Q: The target is a putative acetyltransferase from Verrucomicrobiota: MLRTLQETELQTAQDFRYAMMDECGMTCHLLPDWRERTAEIYADMYRRGEGMHVGWVEDGRVVGTAGAMIRTDFPFNTLKGGCYGWIMDVYVQPEWRGRGIARRVTQSALDWLRARDVAIIKLVASDQAMALGLYERMGFQRTNDMRFVPTAAPGCA

The starting design is an 86-residue minibinder: SDDDDDATVTVELKDGEVTFTFTYNGITITLSLESDSAKKISKEEAAELAKELRQRLKEAGVENPEEAVELFLDGLDDIFGYVNVI

The predicted pose of the binder on its target:
């Protein structure tokens, strides 16, 4: 069952971000105060009405999430007043995978952003999501976003 | 029942073979790939599984095989393709 999460439930999204990072062997990249800083971001977006998380609930527990946020950008006419939509924090607990929950929570976050009349909605997909074409099937298009990384971060140990 | 069909994919790795079990409205279909990882799948491998699944669904008399294949791919997306934002 899909529902919007309350701000008081967003520790669940932080826990899922940690679980995702742990699953990828990447927890060493989290700043020491990342939970506090993330909570400030979530509180600000909820206060401004410019973000939300959706949860998939089974047996009274959130087992999958997706997040949506409106971000400031350059005020081009194609960006409708200098903002765009961002999808983040997509995760499904391992024991609930294989049921299409990721698509459903992501679609709900996408619908929330579409209702807010942003011109462009963006996300960064994992290599596997790109290979499977999940977001293309949802209507996303690949773009020419290029990144320069001035200093490579050390690997996790 | 929900608005959607009952569909689940599970994955098992054993002896260099990854087995996918697709359950769809009480029908069970098993598909396999030669692989040493249950955590990665290529675009070509997913397309091969979908093609085989489509044929098996037709043989089983499933009314809308394309809808079931879409649900299978959604299940693979849970297993292999989640979004991270770092």
């Amino acid at each position: 069952m899909l529902r919007t999460l309350q701000e008081t439930e967003l520790q669940t999204a932080q826990d899922f971000r940690y679980a995702m990072m742990d699953e990828c062997g990447m927890t060493c990249h989290l700043l020491p105060d990342w939970r506090e800083r993330t909570a400030e971001i979530y509180a600000d977006m909820y206060r401004r009405g410019e973000g939300m998380h959706v949860g998939w609930v089974e047996d009274g527990r959130v087992v999958g999430t997706a997040g949506a946020m409106i971000r400031t950008d350059f005020p081009f006419n194609t960006l409708k007043g200098g903002c765009y939509g961002w999808i983040m924090d997509v995760y499904v607990q391992p024991e609930w995978r294989g049921r299409g929950i990721a698509r459903r929570v992501t679609q709900s976050a996408l619908d929330w952003l579409r209702a807010r009349d942003v011109a462009i909605i963006k996300l960064v997909a994992s290599d596997q999501a790109m290979a499977l074409g999940l977001y293309e099937r949802m209507g996303f298009q690949r773009t020419n976003d290029m990144r320069f990384v001035p200093t490579a971060a050390p690997g996790c140990a | 029942s929900d608005d959607d069909d009952d569909a689940t994919v599970t994955v098992e790795l054993k002896d260099g073979e990854v087995t996918f079990t697709f359950t769809y409205n009480g029908i069970t279909i098993t598909l396999s790939l030669e692989s040493d990882s249950a955590k990665k799948i290529s675009k070509e491998e997913a397309a091969e599984l979908a093609k085989e699944l489509r044929q098996r669904l037709k043989e089983a008399g499933v009314e809308n095989p394309e809808e079931a294949v879409e649900l299978f791919l959604d299940g693979l997306d849970d297993i292999f393709g989640y979004v991270n934002v770092i």

Where do they meet?

A: All structures and binding outcomes here are computed predictions, not measurements. Binder Asp78, in the second helix, hydrogen-bonds to the target backbone from Gly98 through Ala102, where a loop enters a helix. Nearby binder acids form salt bridges with target Arg103 and Arg137. Binder Val9 pairs backbones with target Gly98, while binder Ile41 and Leu76 rest against target Leu132.

Q: Can a binder variant with Val9 to Tyr and Lys40 to Thr out-bind the starting design?

A: No, it is predicted to fall far short. Val9 had its backbone bond and Lys40 grazed target Gln128, but the variant finds no reliable placement, so neither mutation can be singled out.

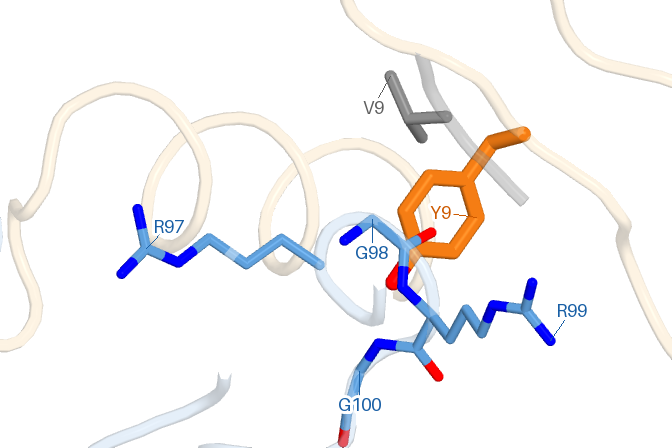
Val9 to Tyr, overlaid on the earlier pose near target Arg97 to Gly100, with the old side chain gray, the new orange and target residues blue. Here and below, any dashes link polar atoms that lie close in one sampled model; the text counts only contacts that most of the models share.

Q: Does the variant with Asp4 to Trp and Lys43 to Phe bind less well?

A: Yes, far less well in the prediction. Position 4 gains contact with target Arg103 and Arg104, and position 43 presses closer to target Ala131. However, the binder shifts and its Ile41 loses target Gln128 and Leu132, which may outweigh the new aromatic contacts.

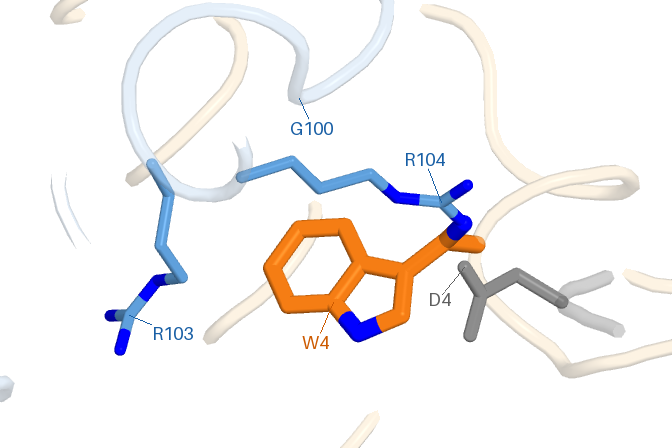
Asp4 to Trp beside target Gly100, Arg103 and Arg104.

Q: Does Gly81 to Ile favour binding or disfavour it?

A: It disfavours predicted binding. Isoleucine settles against target Ala129, Leu132 and Leu134, which glycine only brushed. That looks like useful hydrophobic contact, so the contacts leave the loss unexplained.

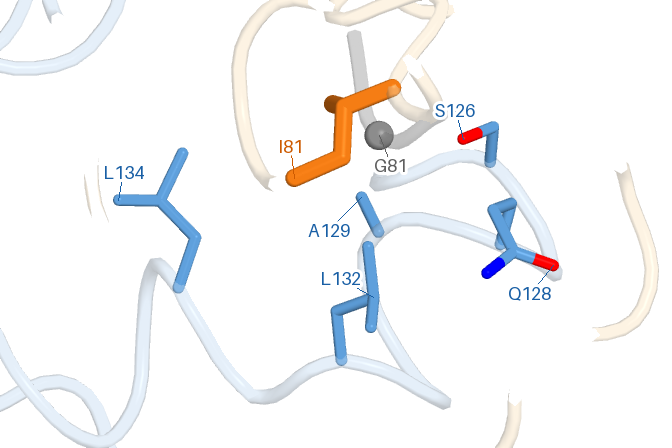
Gly81 to Ile among target Ala129, Leu132 and Leu134.

Q: Can Thr8 to Ser with Gly81 to Ala beat the running best, still the starting design?

A: No, its computed binding falls short. Serine skims target Gly98 and Arg99 as threonine did, and alanine adds contact with target Ala129. Losing glycine's backbone freedom may be costly in this version of the loop, though the two mutations aren't separated.

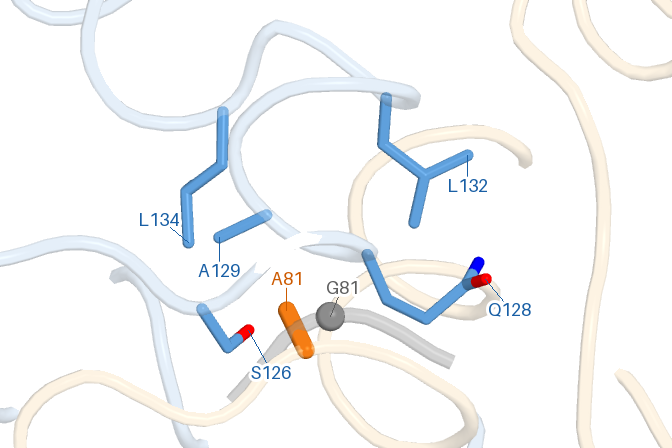
Gly81 to Ala near target Ser126, Gln128 and Ala129.

Q: Does that same pair, plus Val18 to Thr and Lys51 to Tyr, bind less well than the running best?

A: Yes, it is modelled as weaker. Positions 18 and 51 stay off the interface, and Ala81 again meets target Ala129. Gains elsewhere, including a salt bridge from binder Glu70 to target Arg137, don't rescue it.

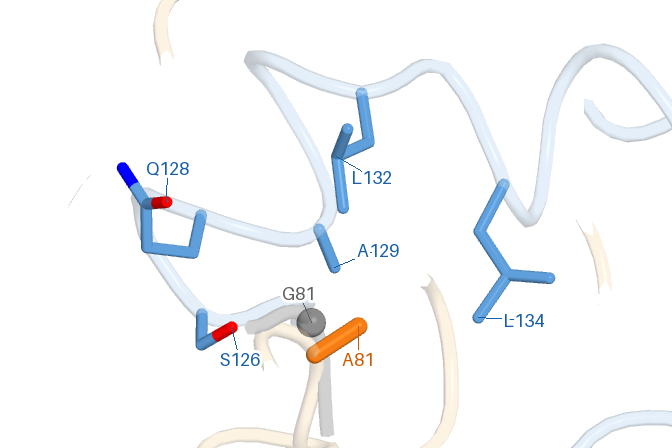
Gly81 to Ala with target Ala129, Leu132 and Leu134.

Q: Do Asp4 to Gln and Asp78 to Trp help binding or hurt it?

A: They hurt predicted binding greatly, leaving no dependable pose. Asp4 had no lasting contact, so suspicion falls on position 78. Aspartate's small, negative carboxylate suits the backbone NH groups exposed at the start of a target helix, and tryptophan cannot accept those hydrogen bonds.

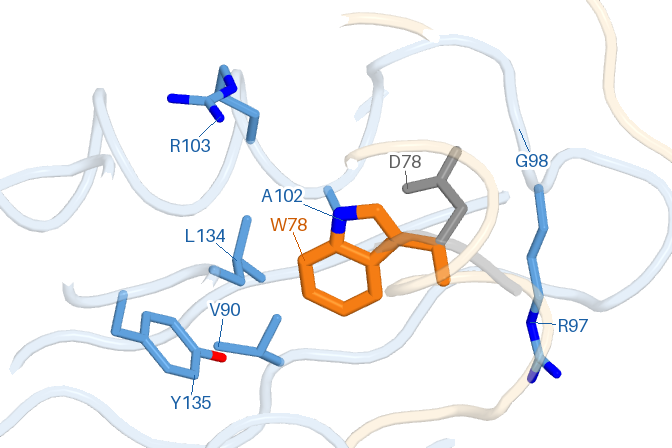
Asp78 to Trp with target Arg97, Gly98 and Ala102.

Q: Can the Thr8 to Leu variant out-bind the running best?

A: Yes, it is predicted to, and it becomes the running best. Threonine only skimmed target Gly98 and Arg99, whereas leucine lies against both. Its longer nonpolar side chain probably covers this loop better, beside the backbone bond made by binder Val9.

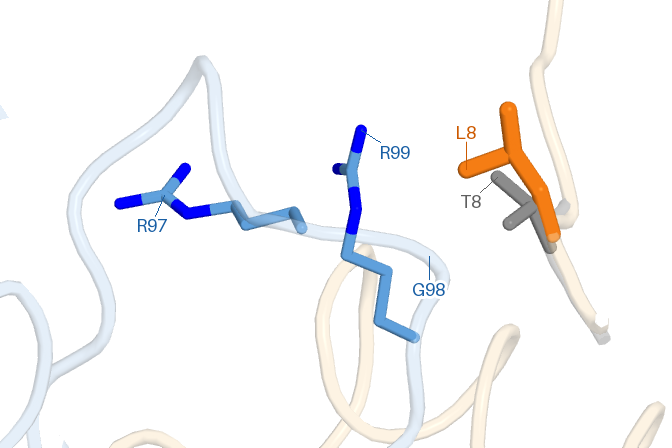
Thr8 to Leu beside target Arg97, Gly98 and Arg99.

Q: With Leu8 kept, does Ile86 to Gln weaken binding?

A: No, computed binding is about the same, and the mutation isn't kept. This terminal residue goes from grazing target Arg17 and Arg147 to grazing target Arg17 and Val124, so little seems to depend on it.

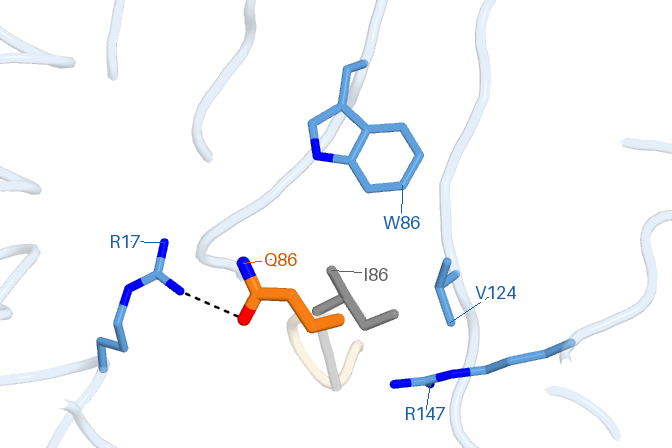
Ile86 to Gln near target Arg17, Val124 and Arg147.

Q: Does Val83 to Arg favour binding or disfavour it?

A: Neither, the prediction suggests, so valine stays. Valine hardly reached target Met20, while arginine lies against target Met20 and Cys24 and its backbone hydrogen-bonds to target Ser126. The extra contacts bring no evident gain.

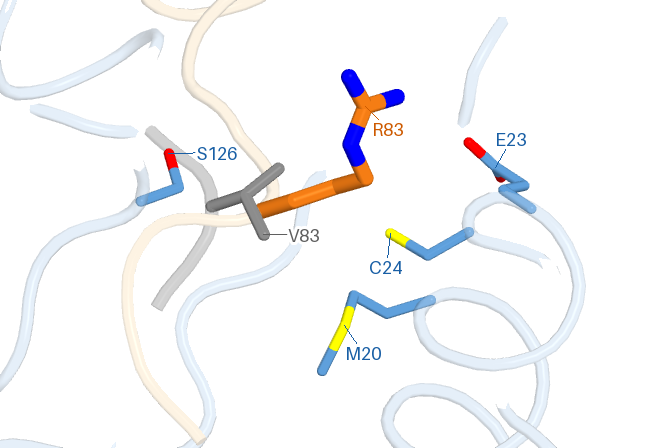
Val83 to Arg with target Met20, Glu23, Cys24 and Ser126.

Q: Can Ser1 to Gly, Val9 to Glu, Lys43 to Arg and Ile79 to Leu together beat the running best?

A: No, modelled binding falls far short. The pose shifts, and the backbone bond to target Gly98 passes from binder position 9 to Leu8. Arg43 meets target Ala131 but sits near the like charge of target Arg142, and Leu79 loosens contact with target Gly98. Position 1 stays uninvolved. Strand slippage and charge repulsion could both contribute.

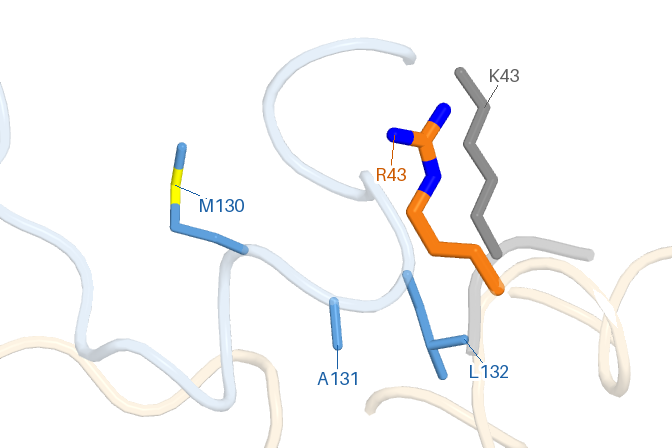
Lys43 to Arg near target Met130, Ala131 and Leu132.

Q: Does a variant with Lys40 to Met, Leu73 to Val, Asp78 to Gln and Gly81 to Leu bind less well?

A: Yes, it is expected to bind far less well, and no credible pose emerges. Three of the replaced residues made only light contact, making Asp78 the likeliest loss. Glutamine can hydrogen-bond, but it is longer and uncharged.

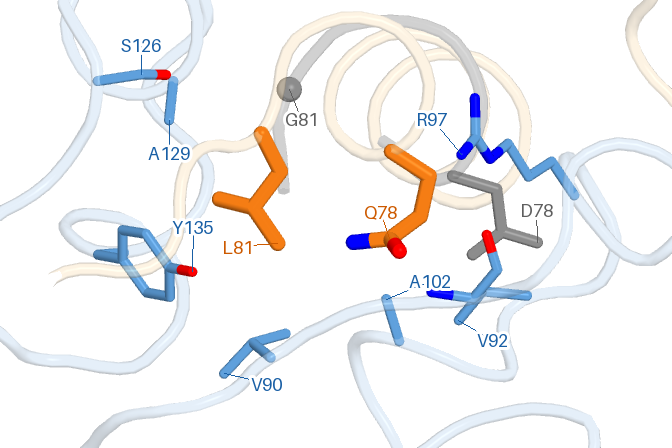
Asp78 to Gln and Gly81 to Leu with target Arg97, Ala102, Ser126 and Ala129.

Q: Do Asp74 to Glu and Asp78 to Leu work for binding or against it?

A: Strongly against it in the prediction, which gives no settled placement. Asp74 formed a salt bridge with target Arg103, and glutamate at least keeps the charge. Leucine at 78 roughly matches aspartate's shape but offers the target backbone no hydrogen-bond acceptors, probably the greater problem.

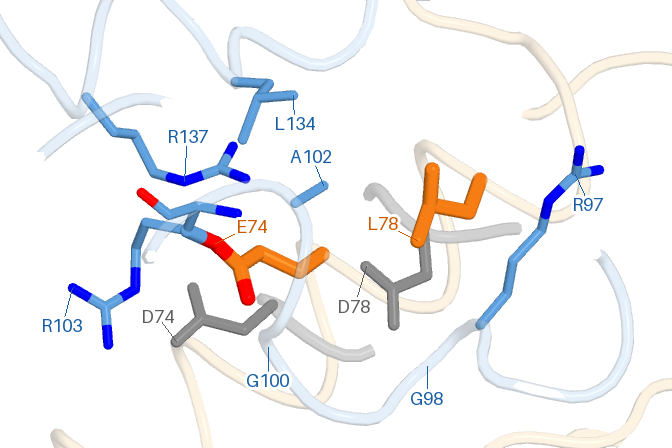
Asp78 to Leu and Asp74 to Glu with target Gly98, Gly100, Arg103 and Arg137.

Q: Can Asp2 to Asn with Val83 to Ala out-bind the running best?

A: Yes, predicted binding improves, and both carry forward. Position 2 has no stable contact either way. Position 83 trades a faint touch on target Met20 for backbone hydrogen bonds with target Ser126. That may seat the binder's tail better, although alanine's effect isn't isolated.

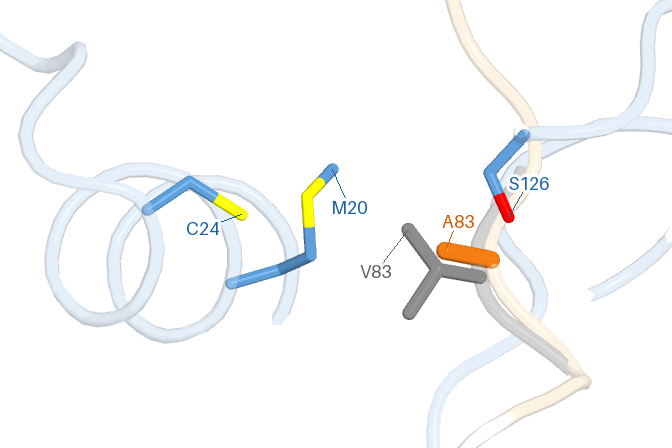
Val83 to Ala near target Met20, Cys24 and Ser126.

Q: Does the Phe80 to Gln variant bind less well than this new running best?

A: Yes, computed binding drops sharply. Phenylalanine lay against target Leu132, whereas glutamine merely brushes target Gln128. Binder Lys40 and Ile41 also lose contacts with that target glutamine. A polar side chain appears poorly suited to covering the exposed leucine, and a new salt bridge elsewhere doesn't compensate.

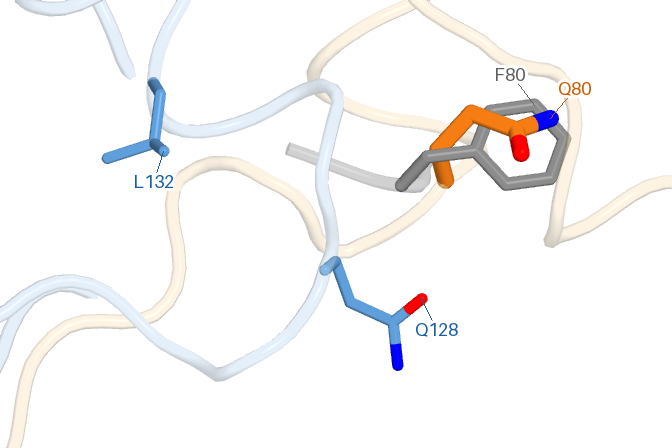
Phe80 to Gln beside target Gln128 and Leu132.

Q: Do Ile79 to His, Gly81 to Ile, Ala83 to Arg and Ile86 to Gln together favour binding or disfavour it?

A: They favour predicted binding, and all four join the running best. His79 reaches target Arg97 as well as Gly98. Ile81 replaces glycine's faint contacts with packing against target Ala129 and Leu134, and its backbone bonds to target Ser126. Position 83 leaves that serine to pair backbones with target Gln128, bond to target Glu23's backbone and lean on target Cys24. Gln86 sits free.

Ile81 alone was unfavourable, and Arg83 and Gln86 were each neutral in an earlier design. The gain may therefore come from His79 or from a tail that rearranges when the mutations act together.

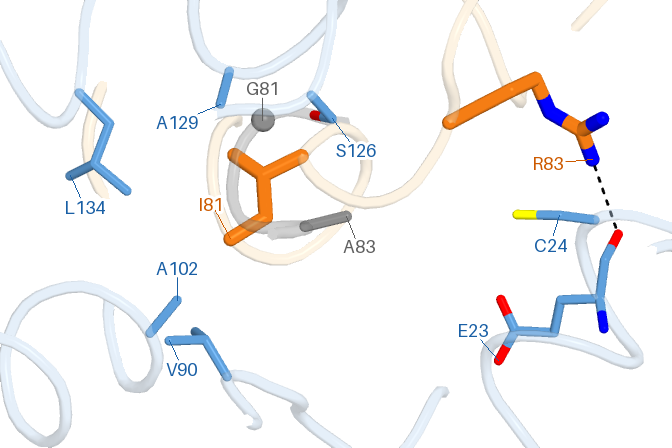
Gly81 to Ile and Ala83 to Arg with target Glu23, Cys24, Ser126, Ala129 and Leu134.

Q: Can Leu73 to Asn, Asp74 to Gln, Asp78 to Trp and Val85 to Asn beat that design?

A: No, the variant is predicted to fall far short, with no trustworthy pose. Leu73 lay against target Arg137, Asp74 bridged target Arg103 and Arg137, and Val85 held target Asp127. Any of these could matter, but the loss of Asp78's hydrogen bonds is again a likely cause.

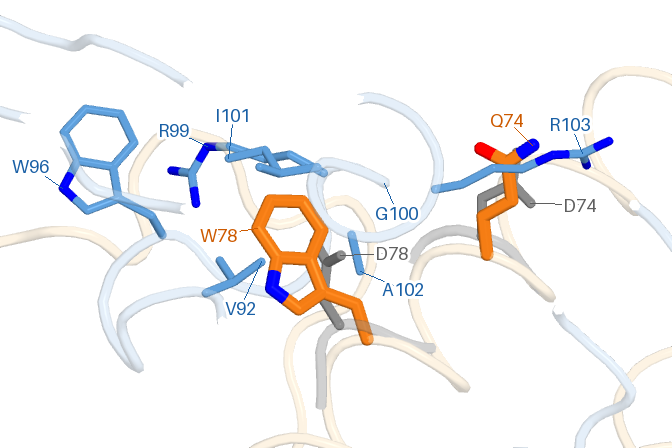
Asp78 to Trp and Asp74 to Gln, overlaid on the earlier pose near target Arg99 to Arg103.

Q: Do Asp78 to Phe and Phe80 to Ser help or hurt?

A: They badly hurt modelled binding. Phe78 touches target Arg97 but makes none of aspartate's hydrogen bonds, and Ser80 gives up target Leu132. The binder shifts, losing contacts at its His79 and Ile81. A polar anchor and a hydrophobic contact seem to go at once.

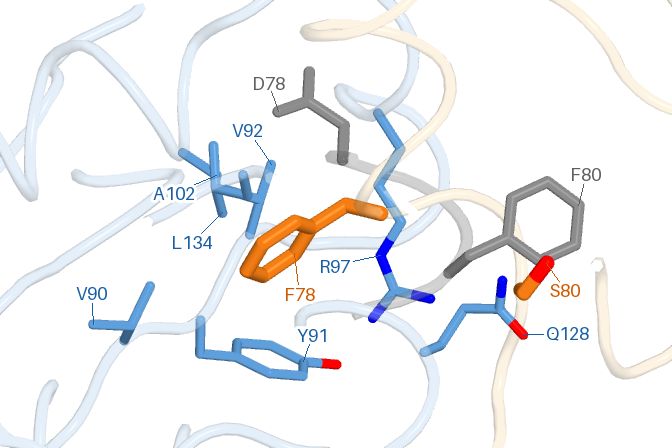
Asp78 to Phe and Phe80 to Ser with target Arg97, Ala102, Gln128 and Leu134.

Q: Which design is best overall?

A: The one that differs from the start by Asp2 to Asn, Thr8 to Leu, Ile79 to His, Gly81 to Ile, Val83 to Arg and Ile86 to Gln. It is predicted to bind far better, with a confidently modelled interface: SNDDDDALVTVELKDGEVTFTFTYNGITITLSLESDSAKKISKEEAAELAKELRQRLKEAGVENPEEAVELFLDGLDDHFIYRNVQ

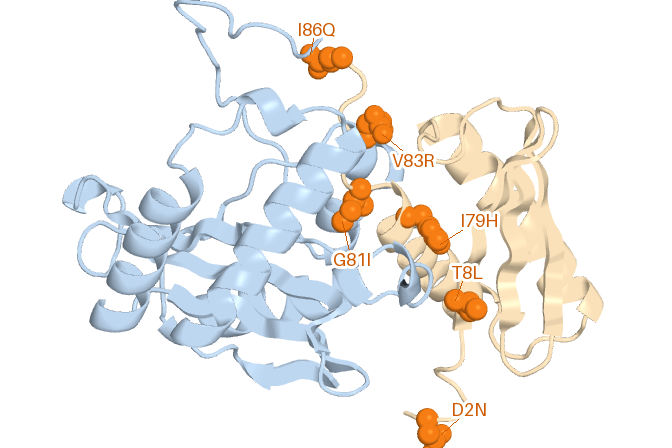
The final complex, with the target pale blue, the binder pale orange and side chains that differ from the start as orange spheres.

Q: What does this target want from a binder?

A: The predictions favour aspartate at binder position 78, facing the target backbone from Gly98 through Ala102. Every variant replacing it fares far worse, though each also carries other mutations. Around it, they favour leucine at 8 against the same loop, the backbone pairing of Val9, and phenylalanine at 80 against target Leu132, which binder Ile41 and Leu76 also cover. The best design keeps acids at 74 and 77 opposite the target's Arg103 and Arg137, and its tail makes backbone hydrogen bonds along target Ser126 to Gln128.

The predictions argue against neutral or bulky residues at 78, polar residues at 80, and added contacts that displace the binder. Side chains at 81 and 83 are best judged together with their neighbours, since more contact alone does not ensure better predicted binding.